Mutating a nanobody against an N-acetyltransferase domain-containing protein

The starting design is a 115-residue nanobody modeled against an N-acetyltransferase domain-containing protein from Pseudomonadota, possibly a single domain of that protein. All structures and binding effects here come from computation, and none has been tested at the bench.

Target sequence: MSDIERHVSDTKGRYVLTRDGVEAELTYSIMSPQRIIADHTGVPDALRGSGAGRELVERLVADARAEGVTIIALCPFVRAQASRHPEWADVFS

Starting nanobody sequence: EVQLVESGGGLVQAGESLRLSCAASGSTSDIHIAGWYRQPPGKQREGVAAINYDGDIEYAESVKGRFAISKANAKNTVYLQMNSLRPEDTAVYYCKVGGSADDYWGQGTQVTVSS

Computed backbone of the complex, before any changes:
């Protein structure tokens, strides 16, 4: 079961994945109602290799698709994930 | 906590240039992204340019090729060089920096471009 929470303000979004009391996060900046910048992915050492970062990007992609939002991958981790997943090309610019 | 002070706004004629500065003070170690937003008269605030810690940059389409964002890490300062200004660039310009949980904003600086 997914344990990812999403927190959104008018200019910022943050996904927080909690696993065994440890948090990983992905943050984005809202440029317009239709364009966001994925700017940071933080995965603590305790969660490295667990897929936490990929799960955060998967949730971001699903939400962007549902909401008609385009993602600009400034975060190096998100950029790498996008390059490995051509099926996500519809939400990345 | 971070405090931001913008400067460099003003009144210019179309085709002229301005350079905005945003000086950051306080605890800046958690900042992942810095950028500029603007709010034109009667419209929603919109993103203009962003730069991350590694120096990767993104612009709004309407300013690509005319505006340039940069940073001086030693001064904790982010700049926006605005060239070939147009009347539609008229807005209050805000500096923003983003950390994990919080964003920090400047007070805004007015840019007015007359035709």
């Amino acid at each position: 079961m997914s344990d990812i929470e999403r927190h959104v303000s008018d200019t910022k979004g943050r996904y927080v994945l909690t696993r065994d009391g440890v948090e990983a996060e992905l943050t984005y900046s809202i440029m317009s109602p239709q364009r966001i910048i994925a700017d940071h992915t933080g995965v603590p050492d305790a969660l490295r290799g667990s897929g936490a970062g990929r799960e955060l990007v998967e949730r971001l992609v699903a939400d962007a698709r549902a909401e008609g939002v385009t993602i600009i991958a400034l975060c190096p981790f998100v950029r790498a994930q996008a390059s490995r997943h051509p099926e996500w090309a519809d939400v990345f610019s | 906590e971070v405090q931001l002070v913008e400067s460099g706004g003003g009144l210019v004629q179309a085709g002229e240039s301005l350079r905005l500065s945003c000086a950051a003070s306080g605890s800046t170690s958690d900042i992942h992204i810095a950028g500029w937003y603007r709010q034109p008269p009667g419209k929603q605030r919109e993103g203009v340019a962003a730069i991350n810690y590694d120096g990767d940059i993104e612009y709004a389409e309407s300013v690509k090729g005319r505006f340039a964002i940069s940073k001086a890490n030693a001064k904790n300062t982010v700049y926006l060089q605005m060239n070939s200004l147009r009347p539609e660039d008229t807005a209050v310009y805000y500096c923003k920096v983003g950390g994990s949980a919080d964003d920090y904003w400047g007070q805004g600086t007015q840019v007015t471009v007359s035709s």

Numbering runs sequentially along each chain, without an antibody scheme. The nanobody lies against the target's strands and nearby loops. In CDR1, His32 hydrogen-bonds to target His40 and Ile33 rests on target Asp39. Framework Tyr37 and Gly47 hydrogen-bond to the backbone of target Ile30 and Met31, respectively. In CDR2, Asn52 bonds to the backbone of target Leu74, while Asp56 and Glu58 form salt bridges with target Arg79 and Arg35. CDR3 reaches target Lys12, Glu25 and Ser29, and framework Trp105 lies against target Thr11. Each round mutates the incumbent, the best design so far, and is compared with it.

Round 1. The D56S + G99D variant's engagement with the target likely remains steady. The nanobody adopts a different pose, in which CDR2 position 56 trades its salt bridge with target Arg79 for a hydrogen bond to target Arg35. CDR3 position 99 loses its backbone bond to target Lys12 and only grazes Arg79. The starting design remains the incumbent.

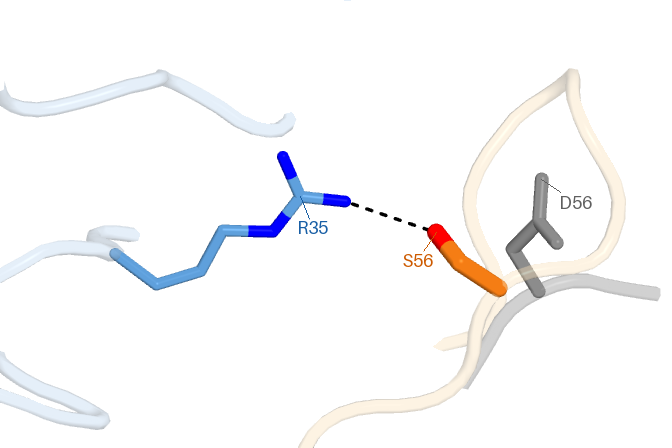
D56S near target Arg35, with the old binder laid onto the new pose; in close-ups the old side chain is gray, the new one orange and target residues blue. The close-ups each come from a single predicted structure, whose polar contacts are dashed; some don't hold up in repeat predictions, and the text doesn't count them.

Round 2. In silico, I33V + G98A should sharply lower affinity for the target. Valine shortens the CDR1 side chain resting on target Asp39, and alanine adds a methyl group at a CDR3 position with no consistent contact. No reliable pose emerges, so the cause is unclear. Both are dropped.

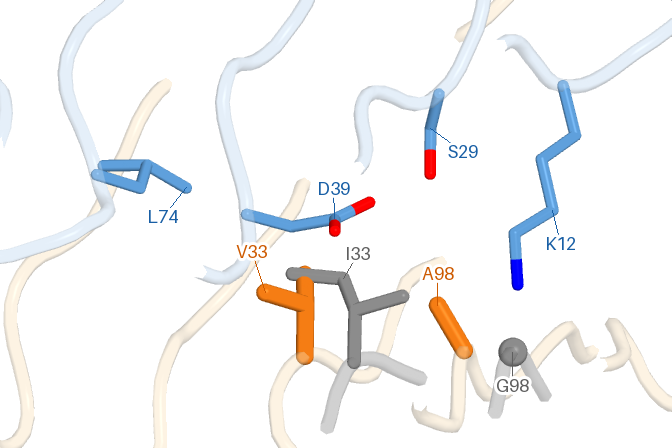
I33V + G98A with target Lys12, Ser29, Asp39 and Leu74.

Round 3. Once D56S + Y59Q is made, the predicted interaction with the target is strengthened. Ser56 gives up the salt bridge to target Arg79 and only brushes target Leu74, while Gln59, like the tyrosine before it, hardly meets target Arg35. Nearby, binder Asn52 gains packing against target Asp39 and Leu74 and a bond to the Asp39 backbone, although binder His32 and Lys96 lose their bonds to target His40 and Ser29. Closer seating of CDR2 may explain the gain, but neither mutation is isolated. The pair becomes the incumbent.

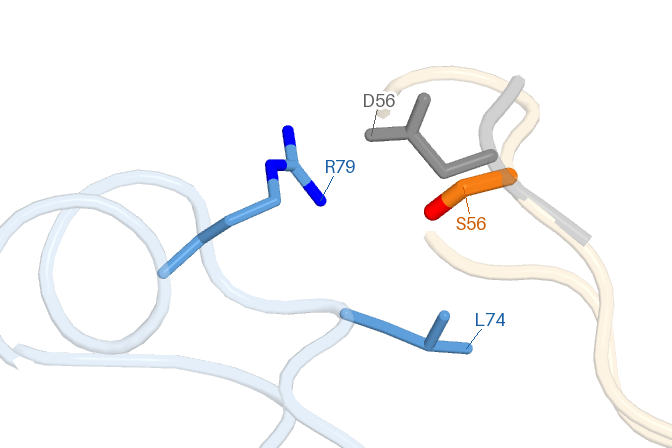
D56S with target Leu74 and Arg79.

Round 4. The I57T variant's engagement with the target likely holds steady. Isoleucine and threonine both make only glancing contact with target Leu74, which suggests that this CDR2 side chain contributes little. The incumbent keeps Ile57.

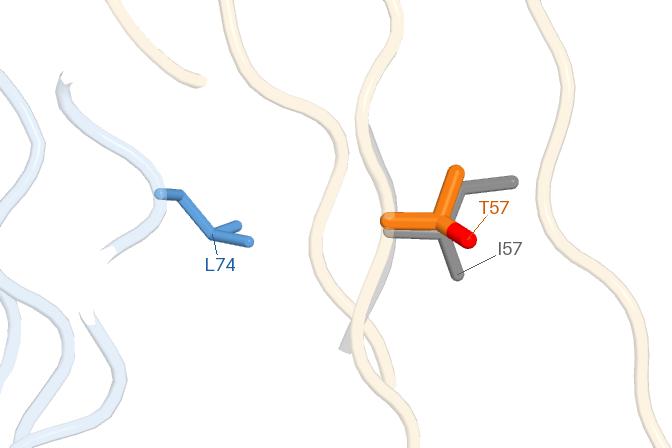
I57T beside target Leu74.

Round 5. In silico, I33L + D103N should greatly reduce affinity. The pose changes: position 33 leaves target Asp39 for Leu74 and Arg79, and CDR3 position 103, now uncharged, loses its packing and salt bridge with target Lys12 and merely skims target His40. Altered branching or lost charge could each unseat the nanobody. Neither mutation is kept.

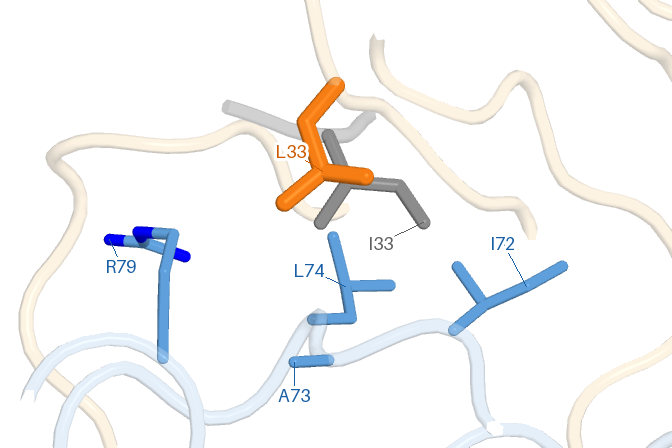
I33L with target Ile72, Ala73, Leu74 and Arg79, the old binder laid onto the new pose.

Round 6. Once S56D + D103S is made, the modeled interaction is severely undermined. Asp56 restores the salt bridge with target Arg79 and packs against target Leu74, but Ser103 loses the bridge to target Lys12 and nearly all contact with it. The pose shifts, pulling binder Asn52 off target Asp39 and binder Tyr53 off target His40. The recovered charge pair apparently cannot cover these losses, and the incumbent stands.

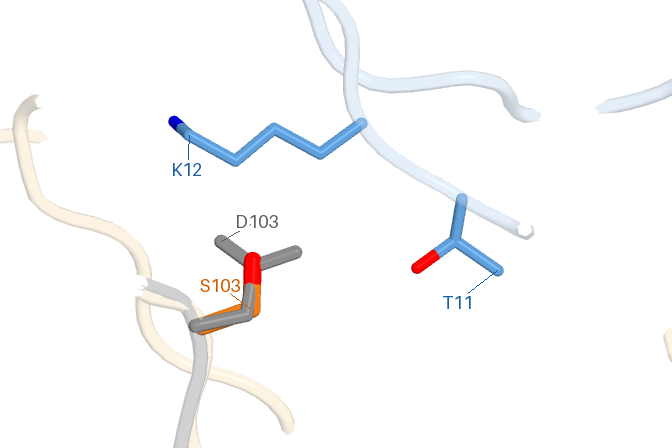
D103S with target Thr11 and Lys12.

Round 7. The E58Y variant's engagement with the target likely intensifies. The CDR2 glutamate paired with target Arg35 and lay against target Ile37 and Ile72. Tyrosine gives up the salt bridge but packs against all of these and target Met31. Binder Tyr37 also gains contact with Met31, and binder Ser56 bonds to the backbone of target Leu74. An aromatic ring probably covers this largely nonpolar patch better than a carboxylate does. E58Y joins the incumbent.

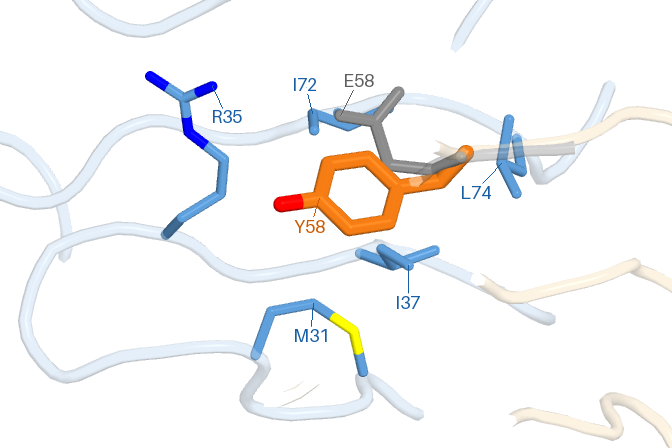
E58Y with target Met31, Arg35, Ile37, Ile72 and Leu74.

Round 8. In silico, I33N + G99D should lower affinity for the target. Asn33 hydrogen-bonds to target Ser29 and Asp39 but lacks the isoleucine's packing against target Ile37. Asp99 keeps the backbone bond to target Lys12, and binder Lys96 switches its bond from the target's Thr11 backbone to Ser29. The new polar contacts may not repay the lost nonpolar one. The pair is discarded.

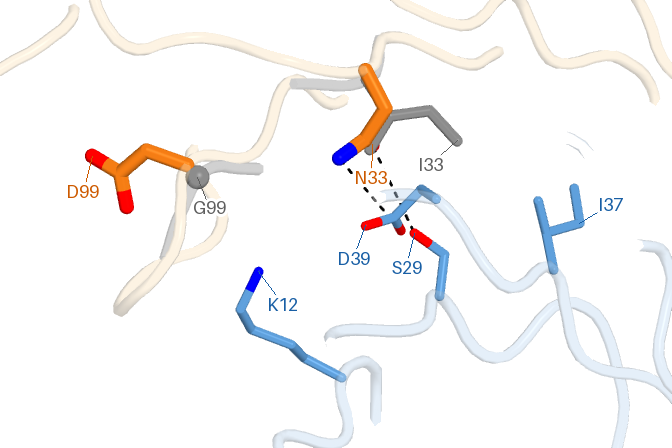
I33N + G99D with target Lys12, Ser29, Ile37 and Asp39.

Round 9. Once Y53F + G98Q is made, the predicted interaction is weakened. Without its hydroxyl, the CDR2 ring at 53 packs against target Pro76 instead of His40. Gln98 rests on target Lys12, which glycine scarcely reached, and bonds to target Ser29, Asp39 and the Tyr28 backbone. Binder Lys96 and Ala101 gain bonds too, but binder Asp103 loses its bridge to Lys12. The contacts do not clearly explain the decline, and the incumbent is unchanged.

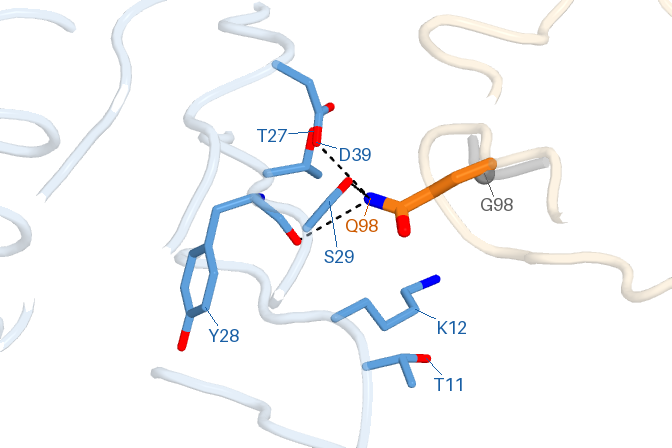
G98Q with target Thr11, Lys12, Thr27, Tyr28, Ser29 and Asp39.

Round 10. The I33K variant's engagement with the target likely fades sharply. Lysine forms a salt bridge with target Asp39, but the packing against target Ile37 disappears. Binder His32 and Tyr53 both lose their packing on target His40, and binder Tyr37 loses its bond to the target's Ile30 backbone. This single mutation suggests that isoleucine's fit matters more here than complementary charge. Ile33 stays.

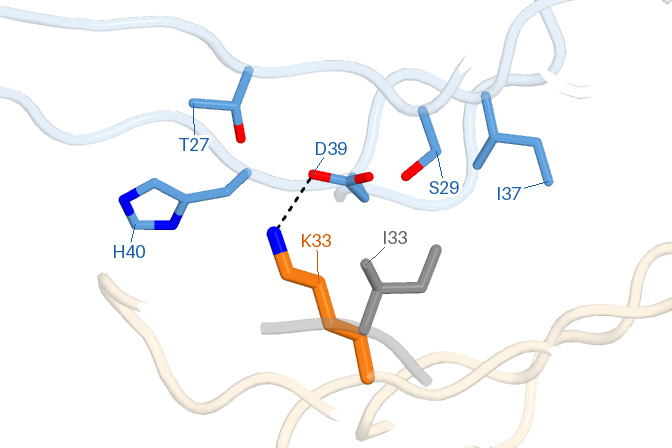
I33K with target Thr27, Ser29, Ile37, Asp39 and His40.

Round 11. In silico, A50E + N52H should weaken binding. In CDR2, Ala50 only grazed target Ile37, whereas Glu50 packs against it and target Met31 and bonds to target Ser29, bringing its negative charge close to target Asp39. His52 keeps the Asp39 backbone bond but trades packing there for target Pro76. Binder Ile33 parts from target Ile37, and binder Tyr53 from target His40. Crowding or repulsion may be responsible, and both mutations are dropped.

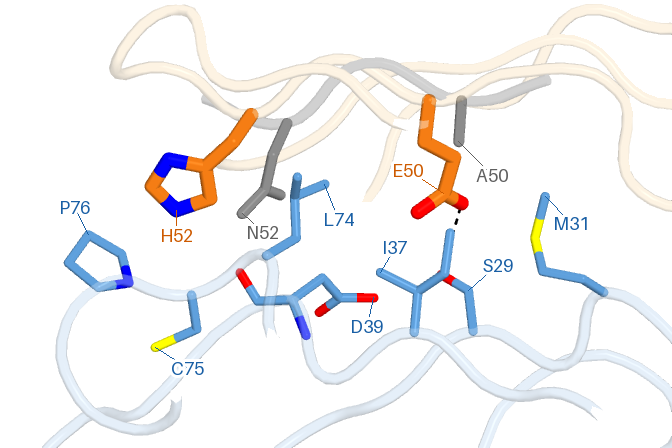
A50E + N52H with target Ser29, Met31, Ile37, Asp39, Leu74, Cys75 and Pro76.

Round 12. Once S56T + D103G is made, the computed interaction is badly undermined. Threonine adds a methyl group to the serine that bonded to the target's Leu74 backbone, and glycine removes the side chain paired with target Lys12. Without a dependable pose, their effects cannot be traced. The incumbent holds.

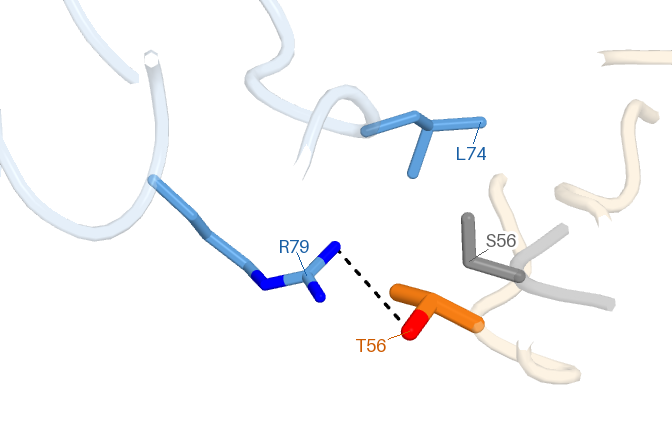
S56T with target Leu74 and Arg79.

Round 13. The A50F + N52W variant's engagement with the target likely falls steeply. Phe50 packs against target Met31 and Ile37, and Trp52 extends the asparagine's contacts to target Cys75 and Pro76. Meanwhile, binder Ile33, Tyr37 and Tyr53 lose their packing on target Ile37, Met31 and His40, respectively. As in round 11, larger residues at 50 and 52 seem to displace their neighbors. Neither is kept.

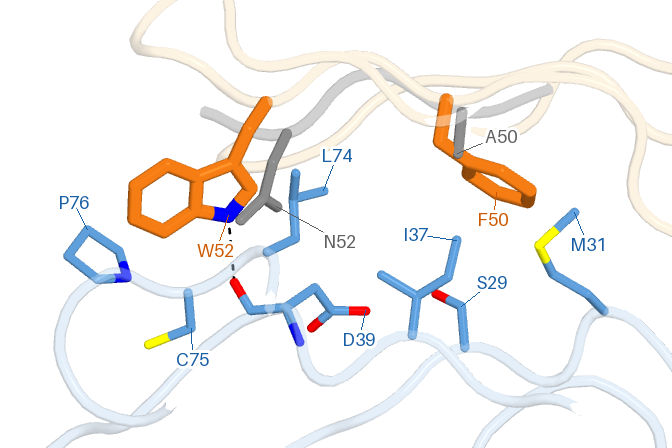
A50F + N52W with target Ser29, Met31, Ile37, Asp39, Leu74, Cys75 and Pro76.

Round 14. In silico, H32L + Y58M should lower affinity drastically. The mutations remove the CDR1 ring resting on target His40 and the CDR2 ring covering the patch around target Ile37. Aliphatic side chains may be poor substitutes, but the model finds no convincing pose to check this against. The incumbent stands.

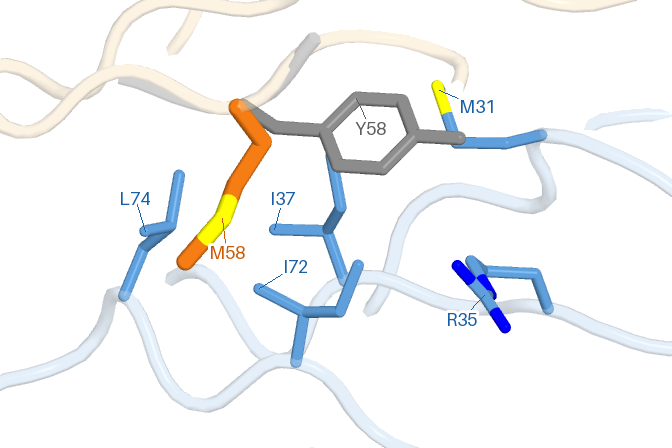
Y58M with target Met31, Arg35, Ile37, Ile72 and Leu74, the variant laid onto the earlier design's pose.

Round 15. Once I33H + N52Y is made, the predicted interaction is greatly weakened. Both new rings hydrogen-bond to target Asp39 and pack against it and target His40, and binder Lys96 gains a salt bridge to Asp39. However, the pose shifts: position 33 leaves target Ile37, position 52 leaves target Leu74, and binder Tyr53 and Ser56 lose their holds on His40 and the Leu74 backbone. Added bulk again appears to disturb the fit. Both are dropped.

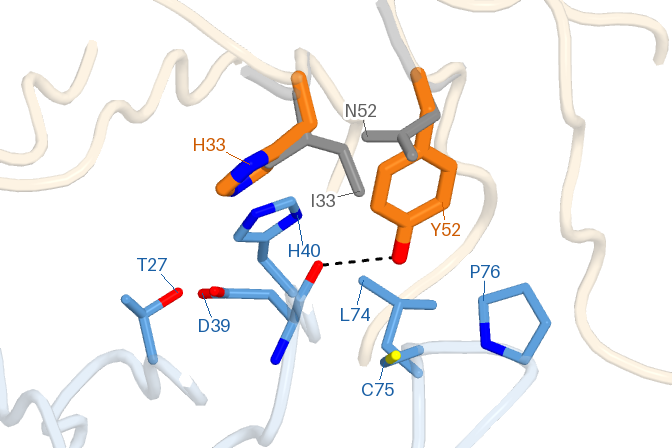
I33H + N52Y with target Thr27, Asp39, His40, Leu74, Cys75 and Pro76, the old binder laid onto the new pose.

Round 16. The H32T + K96Y variant's engagement with the target likely fades dramatically. Threonine replaces the ring against target His40, and tyrosine replaces the CDR3 lysine that bonded to the target's Thr11 backbone. The pose is too uncertain to show which matters more. His32 and Lys96 stay.

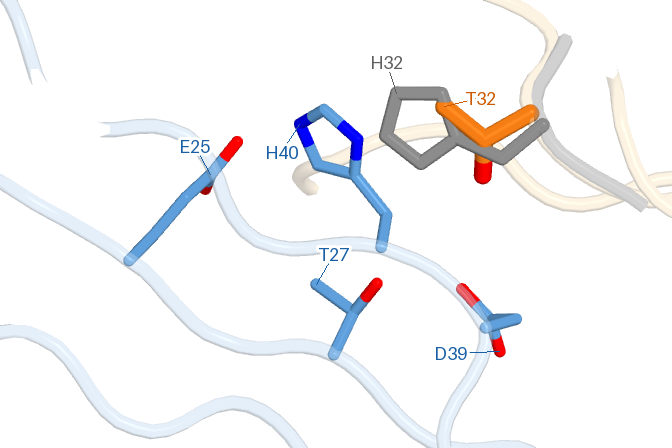
H32T with target Glu25, Thr27, Asp39 and His40.

Round 17. In silico, I33R + G98L should cut affinity severely. Arginine puts a long, charged side chain where isoleucine met target Ile37 and Asp39, and leucine adds bulk where glycine skimmed target Lys12. No trustworthy pose results, though the outcome echoes I33K. The incumbent is retained.

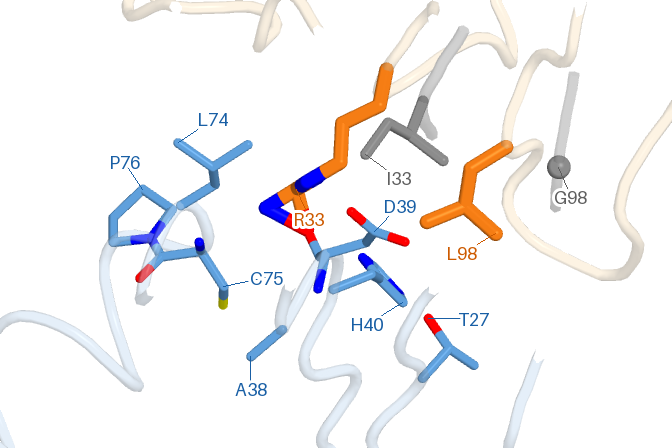
I33R + G98L with target Thr27, Ala38, Asp39, His40, Leu74, Cys75 and Pro76.

Round 18. Once G98D + G99E is made, the modeled interaction is strengthened. Asp98 hydrogen-bonds to target Ser29 despite the like charge of target Asp39 nearby, and Glu99 keeps the backbone bond to target Lys12. Binder His32 gains bonds to target Thr27 and Asp39, plus packing on Thr27. These gains seem to outweigh the loss of binder Tyr37's bond to the target's Ile30 backbone and binder Asp103's bridge to Lys12. Credit belongs to the pair, which enters the incumbent.

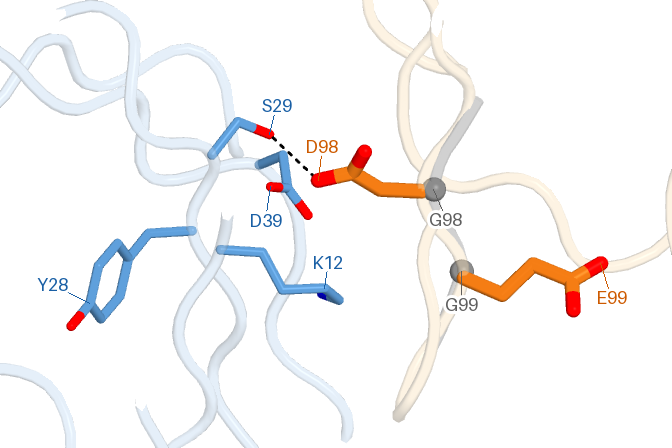
G98D + G99E with target Lys12, Tyr28, Ser29 and Asp39.

Round 19. The K96I + S100T variant's engagement with the target likely drops sharply. Lys96 bonded to and packed against target Thr11, and Ser100 bonded to target Lys12 and Glu25. In a different pose, Ile96 lies against target Leu74 and Thr100 just reaches target Pro76. Losing its polar anchors may release CDR3 from its site. Neither mutation is kept.

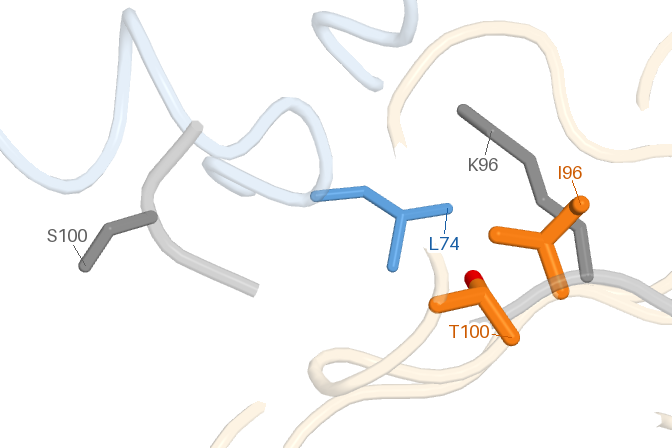
K96I + S100T near target Leu74, the old binder laid onto the new pose.

The best design overall comes from round 18 and carries D56S + E58Y + Y59Q + G98D + G99E. It is predicted to bind far better than the starting design, with a confidently modeled interface.

Final nanobody sequence: EVQLVESGGGLVQAGESLRLSCAASGSTSDIHIAGWYRQPPGKQREGVAAINYDGSIYQAESVKGRFAISKANAKNTVYLQMNSLRPEDTAVYYCKVDESADDYWGQGTQVTVSS

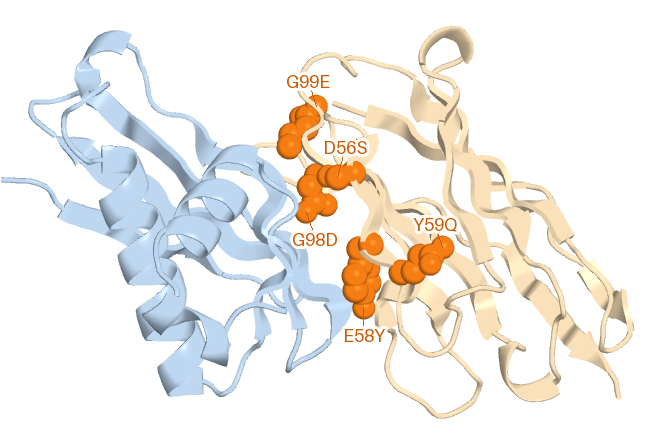
The whole final complex, with the target pale blue, the binder pale orange and side chains that differ from the start as orange spheres.

Against this target, the predictions favor an aromatic ring, tyrosine, at binder position 58 to cover target Met31, Arg35, Ile37 and Ile72. The framework supports this patch, with Tyr37 packing on Met31 and Gly47 bonding to its backbone. Around target Asp39, they favor nonpolar Ile33, which also reaches target Ile37, and His32, whose ring both packs and hydrogen-bonds among target Thr27, Asp39 and His40. CDR2 does best with a small Ala50 and compact polar Asn52 and Ser56, both of which bond to the target's Leu74 backbone. Binder Tyr53 rests on target His40 and Pro76, and binder Asp54 pairs with target Arg79.

In CDR3, the models favor polar side chains: Lys96 and Asp103 at target Thr11 and Lys12, Ser100 at target Glu25, and Asp98 at target Ser29, accompanied by Glu99. The backbone at 99 and 100 holds target Lys12, and framework Trp105 rests on target Thr11.

The predictions argue against replacing Ile33 or enlarging positions 50 and 52. Every variant altering His32, Lys96 or Asp103 also fares much worse, although each carries a second mutation. Above all, they discourage adding a salt bridge or hydrogen bond at the expense of the surrounding packing.